Binding a nucleotidyltransferase domain-containing protein with an antibody Fv

A proline in a target loop, with a phenylalanine beside it, was the most distinctive residue of this binding site. The target was a nucleotidyltransferase domain-containing protein from Halomonadaceae, and the binder was an antibody Fv.

Target sequence: MATDTPEPRITLHPHHRRVWVKIGDTLLADTTRAIELRERGYQLRQYIPREDVRMDLLSRSETVTQCPFKGDASYFSFGDQADVAWSYEQPLEGMEVIEVKLAFNAEFAS

Starting binder: VH: EVQLVQSGAEVKKPGASVKVSCKASGYTFTDYVVHWVRQAPGQGLEWIGGILALLDRTFYRRKFQGRVTMTADTSTSTVYMELSSLRSEDTAVYYCAREYETRGYFDYWGQGTLVTVSS VL: DVQVTQSPSSLSASVGDRVTITCRSSESVKDPEGFQLLSWYLHKPGKAPQLLIYEGSNRASGVPDRFSGSGSGTDFTLTISSLQPEDFATYYCQQGYKRPFTFGQGTKVEIK

Predicted complex (target, then binder):
Amino acid sequence: MATDTPEPRITLHPHHRRVWVKIGDTLLADTTRAIELRERGYQLRQYIPREDVRMDLLSRSETVTQCPFKGDASYFSFGDQADVAWSYEQPLEGMEVIEVKLAFNAEFAS
Amino acid sequence: EVQLVQSGAEVKKPGASVKVSCKASGYTFTDYVVHWVRQAPGQGLEWIGGILALLDRTFYRRKFQGRVTMTADTSTSTVYMELSSLRSEDTAVYYCAREYETRGYFDYWGQGTLVTVSS
Amino acid sequence: DVQVTQSPSSLSASVGDRVTITCRSSESVKDPEGFQLLSWYLHKPGKAPQLLIYEGSNRASGVPDRFSGSGSGTDFTLTISSLQPEDFATYYCQQGYKRPFTFGQGTKVEIK
Repeated sequence: MATDTPEPRITLHPHHRRVWVKIGDTLLADTTRAIELRERGYQLRQYIPREDVRMDLLSRSETVTQCPFKGDASYFSFGDQADVAWSYEQPLEGMEVIEVKLAFNAEFAS
Repeated sequence: EVQLVQSGAEVKKPGASVKVSCKASGYTFTDYVVHWVRQAPGQGLEWIGGILALLDRTFYRRKFQGRVTMTADTSTSTVYMELSSLRSEDTAVYYCAREYETRGYFDYWGQGTLVTVSS
Repeated sequence: DVQVTQSPSSLSASVGDRVTITCRSSESVKDPEGFQLLSWYLHKPGKAPQLLIYEGSNRASGVPDRFSGSGSGTDFTLTISSLQPEDFATYYCQQGYKRPFTFGQGTKVEIK
């Protein structure tokens, strides 16, 4: 039985330090305007404005996953590397600040 | 300690509806999706859907869409699953189960509710 | 939908035997965080399913160390290193990467 006021599972924070994403020799994103998403049980995640992402090098995939808290995530691939990034294009209420921004698999981001 | 306690067995006729309850305790009820899984006699486990009480959001397997309704009452920490237009093949044990975070696995299960549909 | 297929459908074994059950998914169940969203459950008639292995290889709390999970991507294995009398049950794998969540058909482990 829940007897306490629950703390938010997800919090969103403007992130003003440089975030960049590289796959192989290719720099795919470089920004100082990420939104840092903090979620219980997960690594910090940087959501990057599309204007700071090489969207011309990414292709939309058919993969969609569903988060009960954030909404449906659409995925993007880089060449033969499938589903390296995702975006919530119609996020749920409370998650509007990450709308259409891209997050990348942690193995590529710095 | 986490517990999920379900309502008792039900016997229904074809075409009727059944509503099964699942009372949660021992954790922050609104933080977790509660799912429903059933097992018909001689069959394996079949996922039906789930509900996140915090946002009143439901997720249904397509074959149950239109026949299943899941609701939550946060004041009693109870999830309900209602299945309508019952058929004999809906005879099964129905379990509620908590998904750990959003990791796609069920760490705690209710004891099960037998629903029998017979004419 | 992601299909998961278990093998074998049933097996007969004696106490002390090593038992191996496989689960194959129709696509990778690895999420962006690197978690392998494949779990294993033990189920006995009249009881609720019991989580044994989560995220591919992690034992759930209270599960004896004779149970182990391995594999990645699409191919996963549950191993019982030395079968005990209480281990005669039906075992299910389940993927939790994409909705609908899906279970394997089950593997019934019977006493020889």

All structures and outcomes described here came from a structural model and remain plausible predictions, untested by experiment. Residues were numbered sequentially along each chain, without an antibody numbering scheme.

At the start, heavy-chain Val33, Leu52, Leu54, Phe59 and Thr102 gathered around target Pro68 and Phe69, while the light chain reached toward target Tyr42 and several strand residues. Each round tested one mutation against the parent sequence, meaning the best design so far.

1. Light-chain P32G was predicted to weaken binding and was not kept. In CDR-L1, Pro32 had rested against target Tyr75 and Trp86, whereas the glycine variant could not be placed reliably. Glycine gave up both a packing surface and a backbone restraint, either of which may have mattered in this parent sequence.

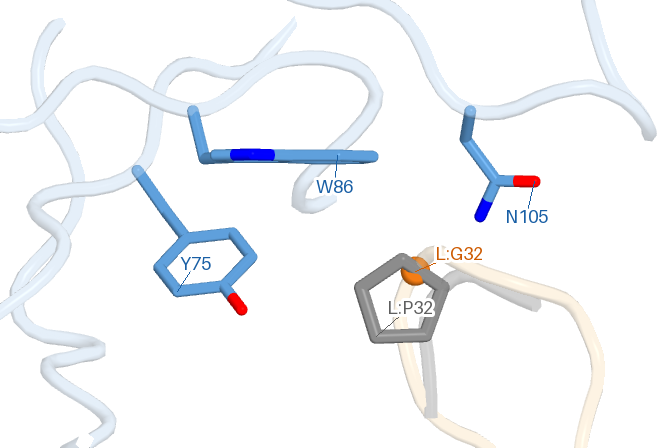
Light-chain P32G is shown with the old side chain in gray, the new residue in orange, and target Tyr75, Trp86 and Asn105 in blue. Each close-up shows one of several predicted models, with close polar atoms joined by dashes; a bond that most other predictions lack is treated as absent in the text.

2. Heavy-chain R57M was predicted to impair binding severely, so arginine stayed. This CDR-H2 residue had lain against target Leu92, and with methionine the model found no dependable binding arrangement. Methionine can also supply nonpolar packing, which suggested that arginine's charged, hydrogen-bonding tip mattered too.

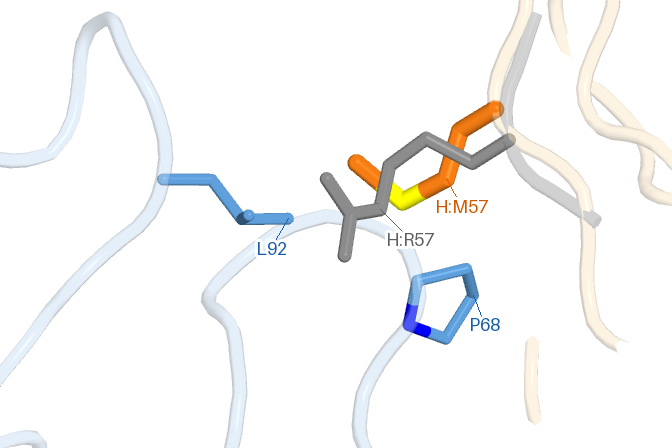
Heavy-chain R57M is shown with target Pro68 and Leu92.

3. The charge reversal K98E in light-chain CDR-L3 was predicted to weaken binding and was dropped. Lys98 had only grazed target Thr63, Val64 and Thr65, and the variant's position on the target was uncertain. Such slight contacts did not explain the loss.

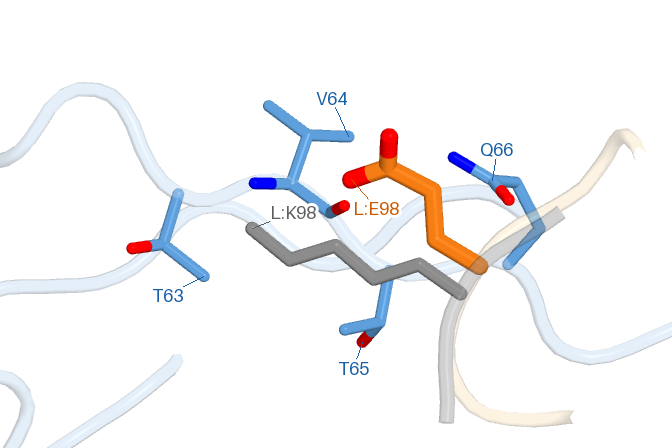
Light-chain K98E appears with target Thr63, Val64, Thr65 and Gln66.

4. With heavy-chain L52F, binding was predicted to weaken greatly, and the parent sequence stood. Leu52 in CDR-H2 had fitted against target Pro68 and Phe69, but the variant yielded no trustworthy complex. The larger, rigid ring probably did not fit the space beside this loop.

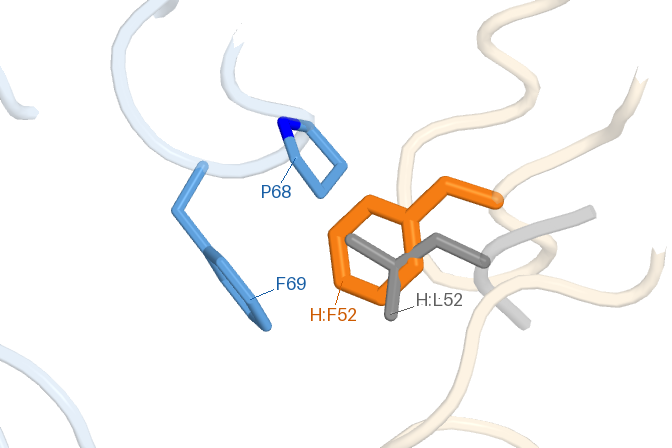
Heavy-chain L52F is drawn with target Pro68 and Phe69.

5. Light-chain Y97R was predicted to improve binding and was carried forward. Tyr97 in CDR-L3 had leaned on target Thr65, whereas arginine formed a hydrogen bond with target Tyr75, which lost its contact with light-chain Pro32. Reaching that strand tyrosine from position 97 plausibly accounted for the gain.

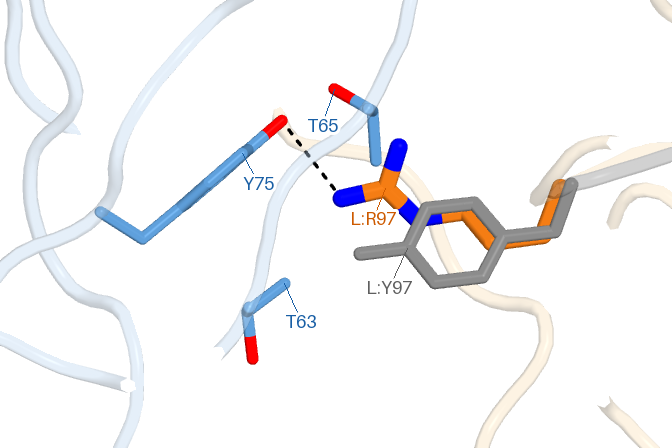
Light-chain Y97R is shown with target Thr63, Thr65 and Tyr75.

6. Light-chain R99Y, also in CDR-L3, was predicted to strengthen binding and joined the parent sequence. Arginine had donated a hydrogen bond to the backbone of target Gln66. Tyrosine bonded to Gln66 through its own backbone and also packed against it. The broad ring may have covered this strand better, although light-chain Lys98 lost contact with target Thr65.

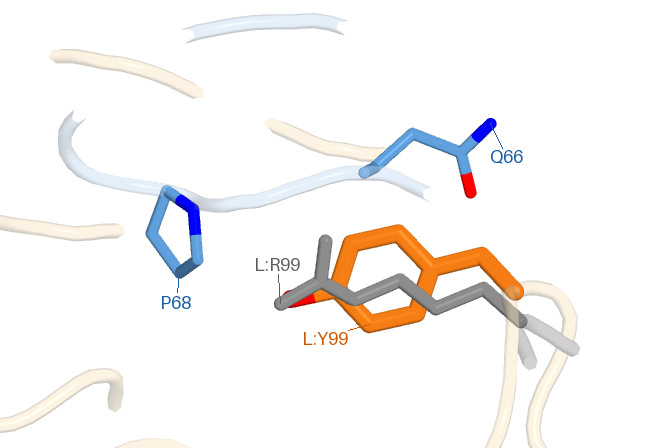
Light-chain R99Y appears with target Gln66 and Pro68.

7. Heavy-chain R57I was predicted to weaken binding sharply and was rejected. In this parent sequence, Arg57 formed hydrogen bonds to the backbone of target Cys67 and Pro68, paired with Asp72 and touched Leu92. Isoleucine's side chain could make none of those polar interactions, a likely reason why no reliable complex emerged.

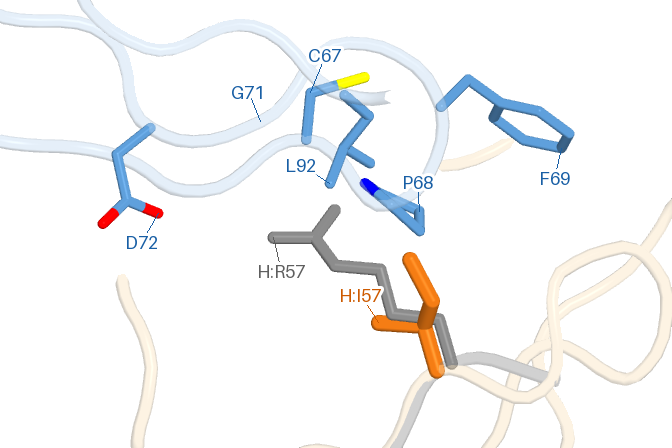
Heavy-chain R57I is drawn with target Cys67, Pro68, Asp72 and Leu92.

8. Predicted binding was about the same after heavy-chain F59S, which was not adopted. Phe59 in CDR-H2 had touched target Pro68, while serine made no lasting contact. Hydrogen bonds from heavy-chain Arg57 to target Pro68 and from light-chain Pro32 to target Arg45 also disappeared, and light-chain Lys98 regained target Thr65. The ring therefore seemed dispensable despite its place at the interface.

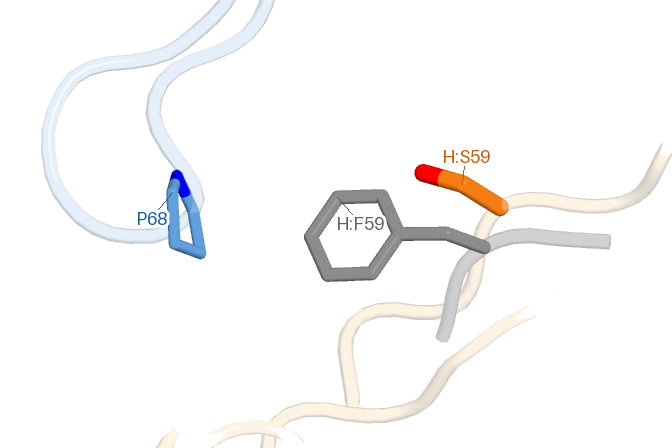
Heavy-chain F59S is shown with target Pro68.

9. Light-chain K30F left predicted binding essentially unchanged, and lysine was retained. Lys30 in CDR-L1 had formed a salt bridge with Glu107 in a target helix, whereas phenylalanine found no steady partner. Elsewhere, heavy-chain Glu101 gained a salt bridge with target Arg40, and light-chain Glu33 let go of target Gln43. Either these changes balanced or the original bridge contributed little.

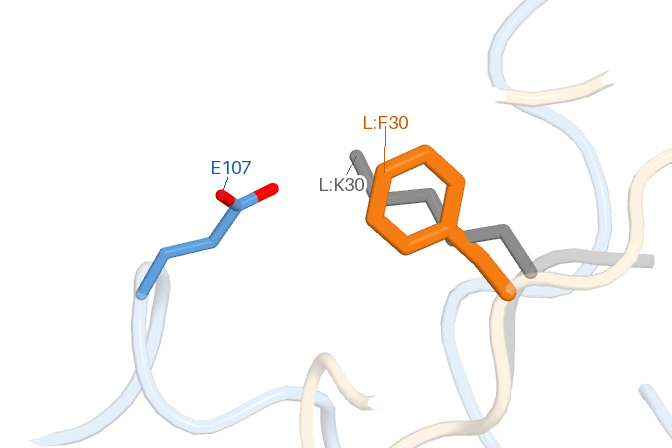
Light-chain K30F appears with target Glu107.

10. Light-chain E33Y was predicted to improve binding and was kept. Glu33 in CDR-L1 had touched target Tyr42 and Gln43, with a hydrogen bond to Gln43 and a salt bridge to Arg45. Tyrosine instead lay against Tyr42 and Arg45, whose flat groups may suit an aromatic neighbor. Packing also appeared between heavy-chain Arg103 and target Tyr42, light-chain Pro32 and target Tyr75, and light-chain Lys98 and target Thr65. These gains apparently outweighed the losses, which included the heavy-chain Arg57 bridge to target Asp72 and the light-chain Pro32 backbone bond to target Arg45.

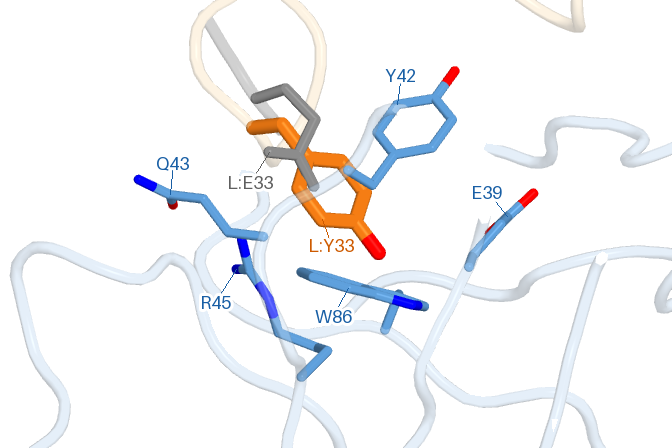
Light-chain E33Y is drawn with target Glu39, Tyr42, Gln43, Arg45 and Trp86.

11. Tried again in the updated parent sequence, heavy-chain R57I was predicted to impair binding severely and was discarded. Arginine had held the backbone of target Cys67 and Pro68 and rested on Leu92, while isoleucine merely brushed Pro68. The bridge to target Asp72 was already absent, so the backbone bonds and long reach were the likelier sources of arginine's value.

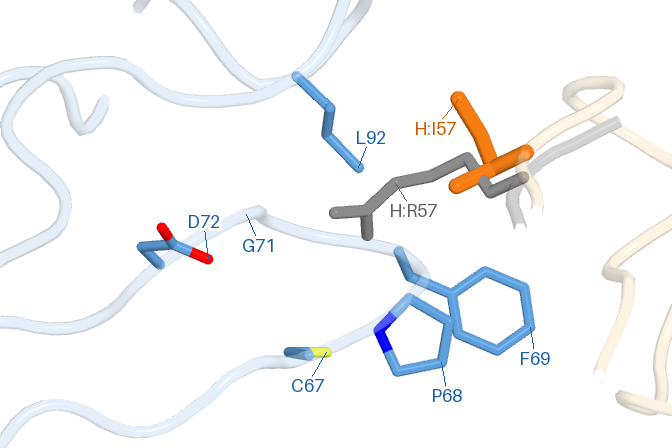
Heavy-chain R57I is shown with target Cys67, Pro68, Phe69 and Leu92.

12. Tried again in the updated parent sequence, light-chain P32G was predicted to strengthen binding and was adopted. Proline's packing against target Tyr75 and Trp86 gave way to a hydrogen bond between the backbones of Gly32 and target Ala106, while heavy-chain Arg103 lost its hydrogen bond to target Tyr42. Glycine's flexibility may have let the loop approach the target helix. The reversal from round 1 pointed to a dependence on light-chain E33Y/Y97R/R99Y, although no variant isolated which mutation mattered.

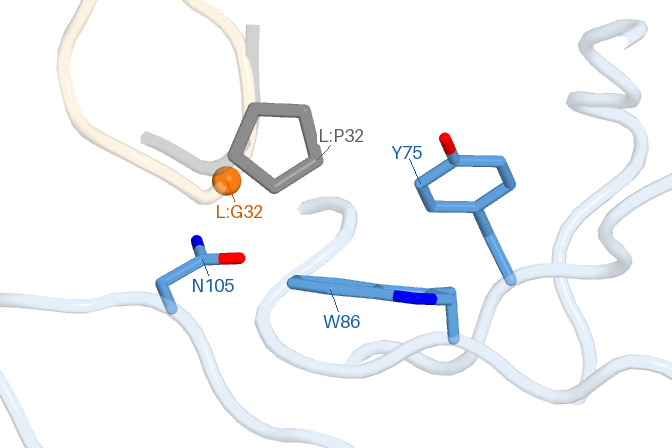
Light-chain P32G appears with target Tyr75, Trp86 and Asn105.

13. Heavy-chain R103V in CDR-H3 was predicted to weaken binding greatly, so arginine remained. Both residues packed against target Tyr42, but only arginine formed a hydrogen bond to the backbone of target Gly41. Nonpolar contact from a short side chain appeared insufficient here.

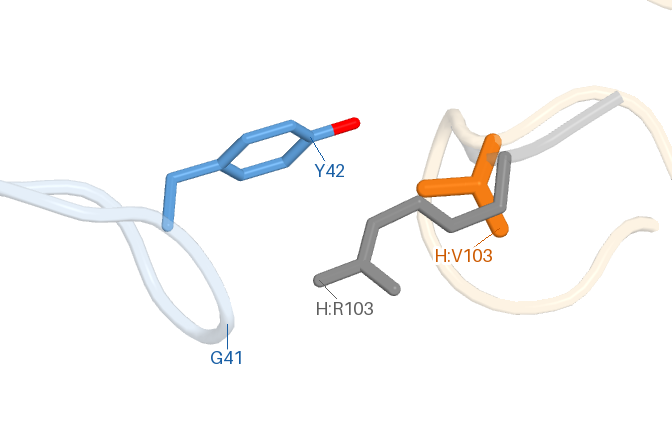
Heavy-chain R103V is drawn with target Gly41 and Tyr42.

14. Light-chain R97W made little difference to predicted binding and was not carried forward. Tryptophan replaced the hydrogen bond to target Tyr75 with packing against both Thr65 and Tyr75. Read alongside round 5, this suggested that reaching Tyr75 mattered more than the type of contact.

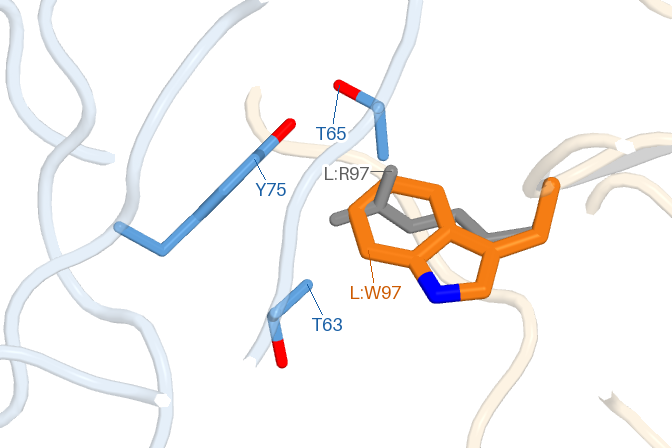
Light-chain R97W is shown with target Thr63, Thr65 and Tyr75.

15. Heavy-chain L55I was predicted to leave binding much as it was, and the parent sequence stood. Leu55 in CDR-H2 had skimmed target Pro68, Phe69 and Leu92, and isoleucine made similarly faint contact with Pro68 and Leu92. Heavy-chain Arg57 recovered its salt bridge with target Asp72 without evident benefit.

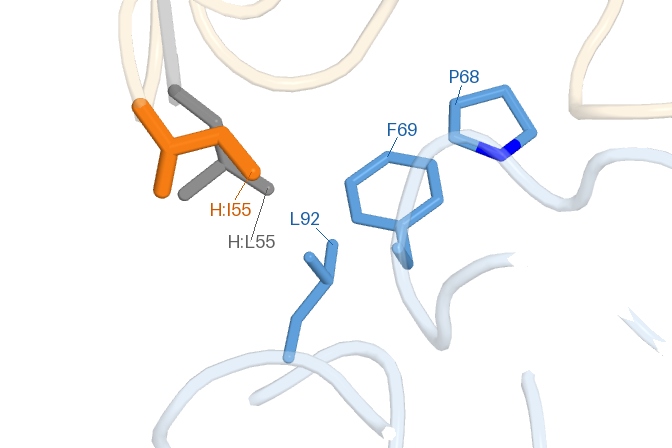
Heavy-chain L55I appears with target Pro68, Phe69 and Leu92.

The best design overall carried light-chain P32G/E33Y/Y97R/R99Y and an unchanged heavy chain. It was predicted to bind far better than the start, and its interface was modelled with confidence.

Final binder: VH: EVQLVQSGAEVKKPGASVKVSCKASGYTFTDYVVHWVRQAPGQGLEWIGGILALLDRTFYRRKFQGRVTMTADTSTSTVYMELSSLRSEDTAVYYCAREYETRGYFDYWGQGTLVTVSS VL: DVQVTQSPSSLSASVGDRVTITCRSSESVKDGYGFQLLSWYLHKPGKAPQLLIYEGSNRASGVPDRFSGSGSGTDFTLTISSLQPEDFATYYCQQGRKYPFTFGQGTKVEIK

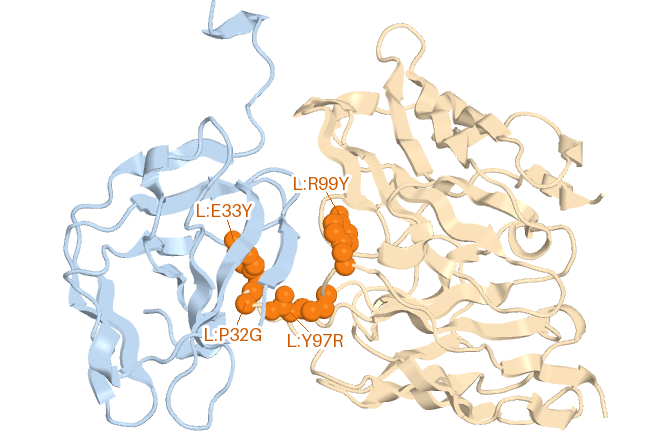
The whole final complex is shown with the target in pale blue, the binder in pale orange, and side chains that differ from the start as orange spheres.

On the heavy chain, the predictions favored arginines at positions 57 and 103, long enough to form hydrogen bonds with the target backbone at Cys67, Pro68 and Gly41. They also favored leucine over phenylalanine at position 52, against target Pro68 and Phe69. Heavy-chain Asp31, Val33, Leu54, Glu101 and Thr102 made contacts too, but their requirements went untested.

On the light chain, the predictions favored tyrosine at 33 against target Tyr42 and Arg45, tyrosine at 99 against target Gln66, and arginine or tryptophan at 97 to reach target Tyr75. Glycine at 32 was preferred only with the other retained mutations in place. Light-chain position 30 and heavy-chain positions 55 and 59 tolerated the substitutions tried. The changes to avoid, by these predictions, were nonpolar replacements for the two heavy-chain arginines, extra bulk at heavy-chain 52, and glutamate at light-chain 98.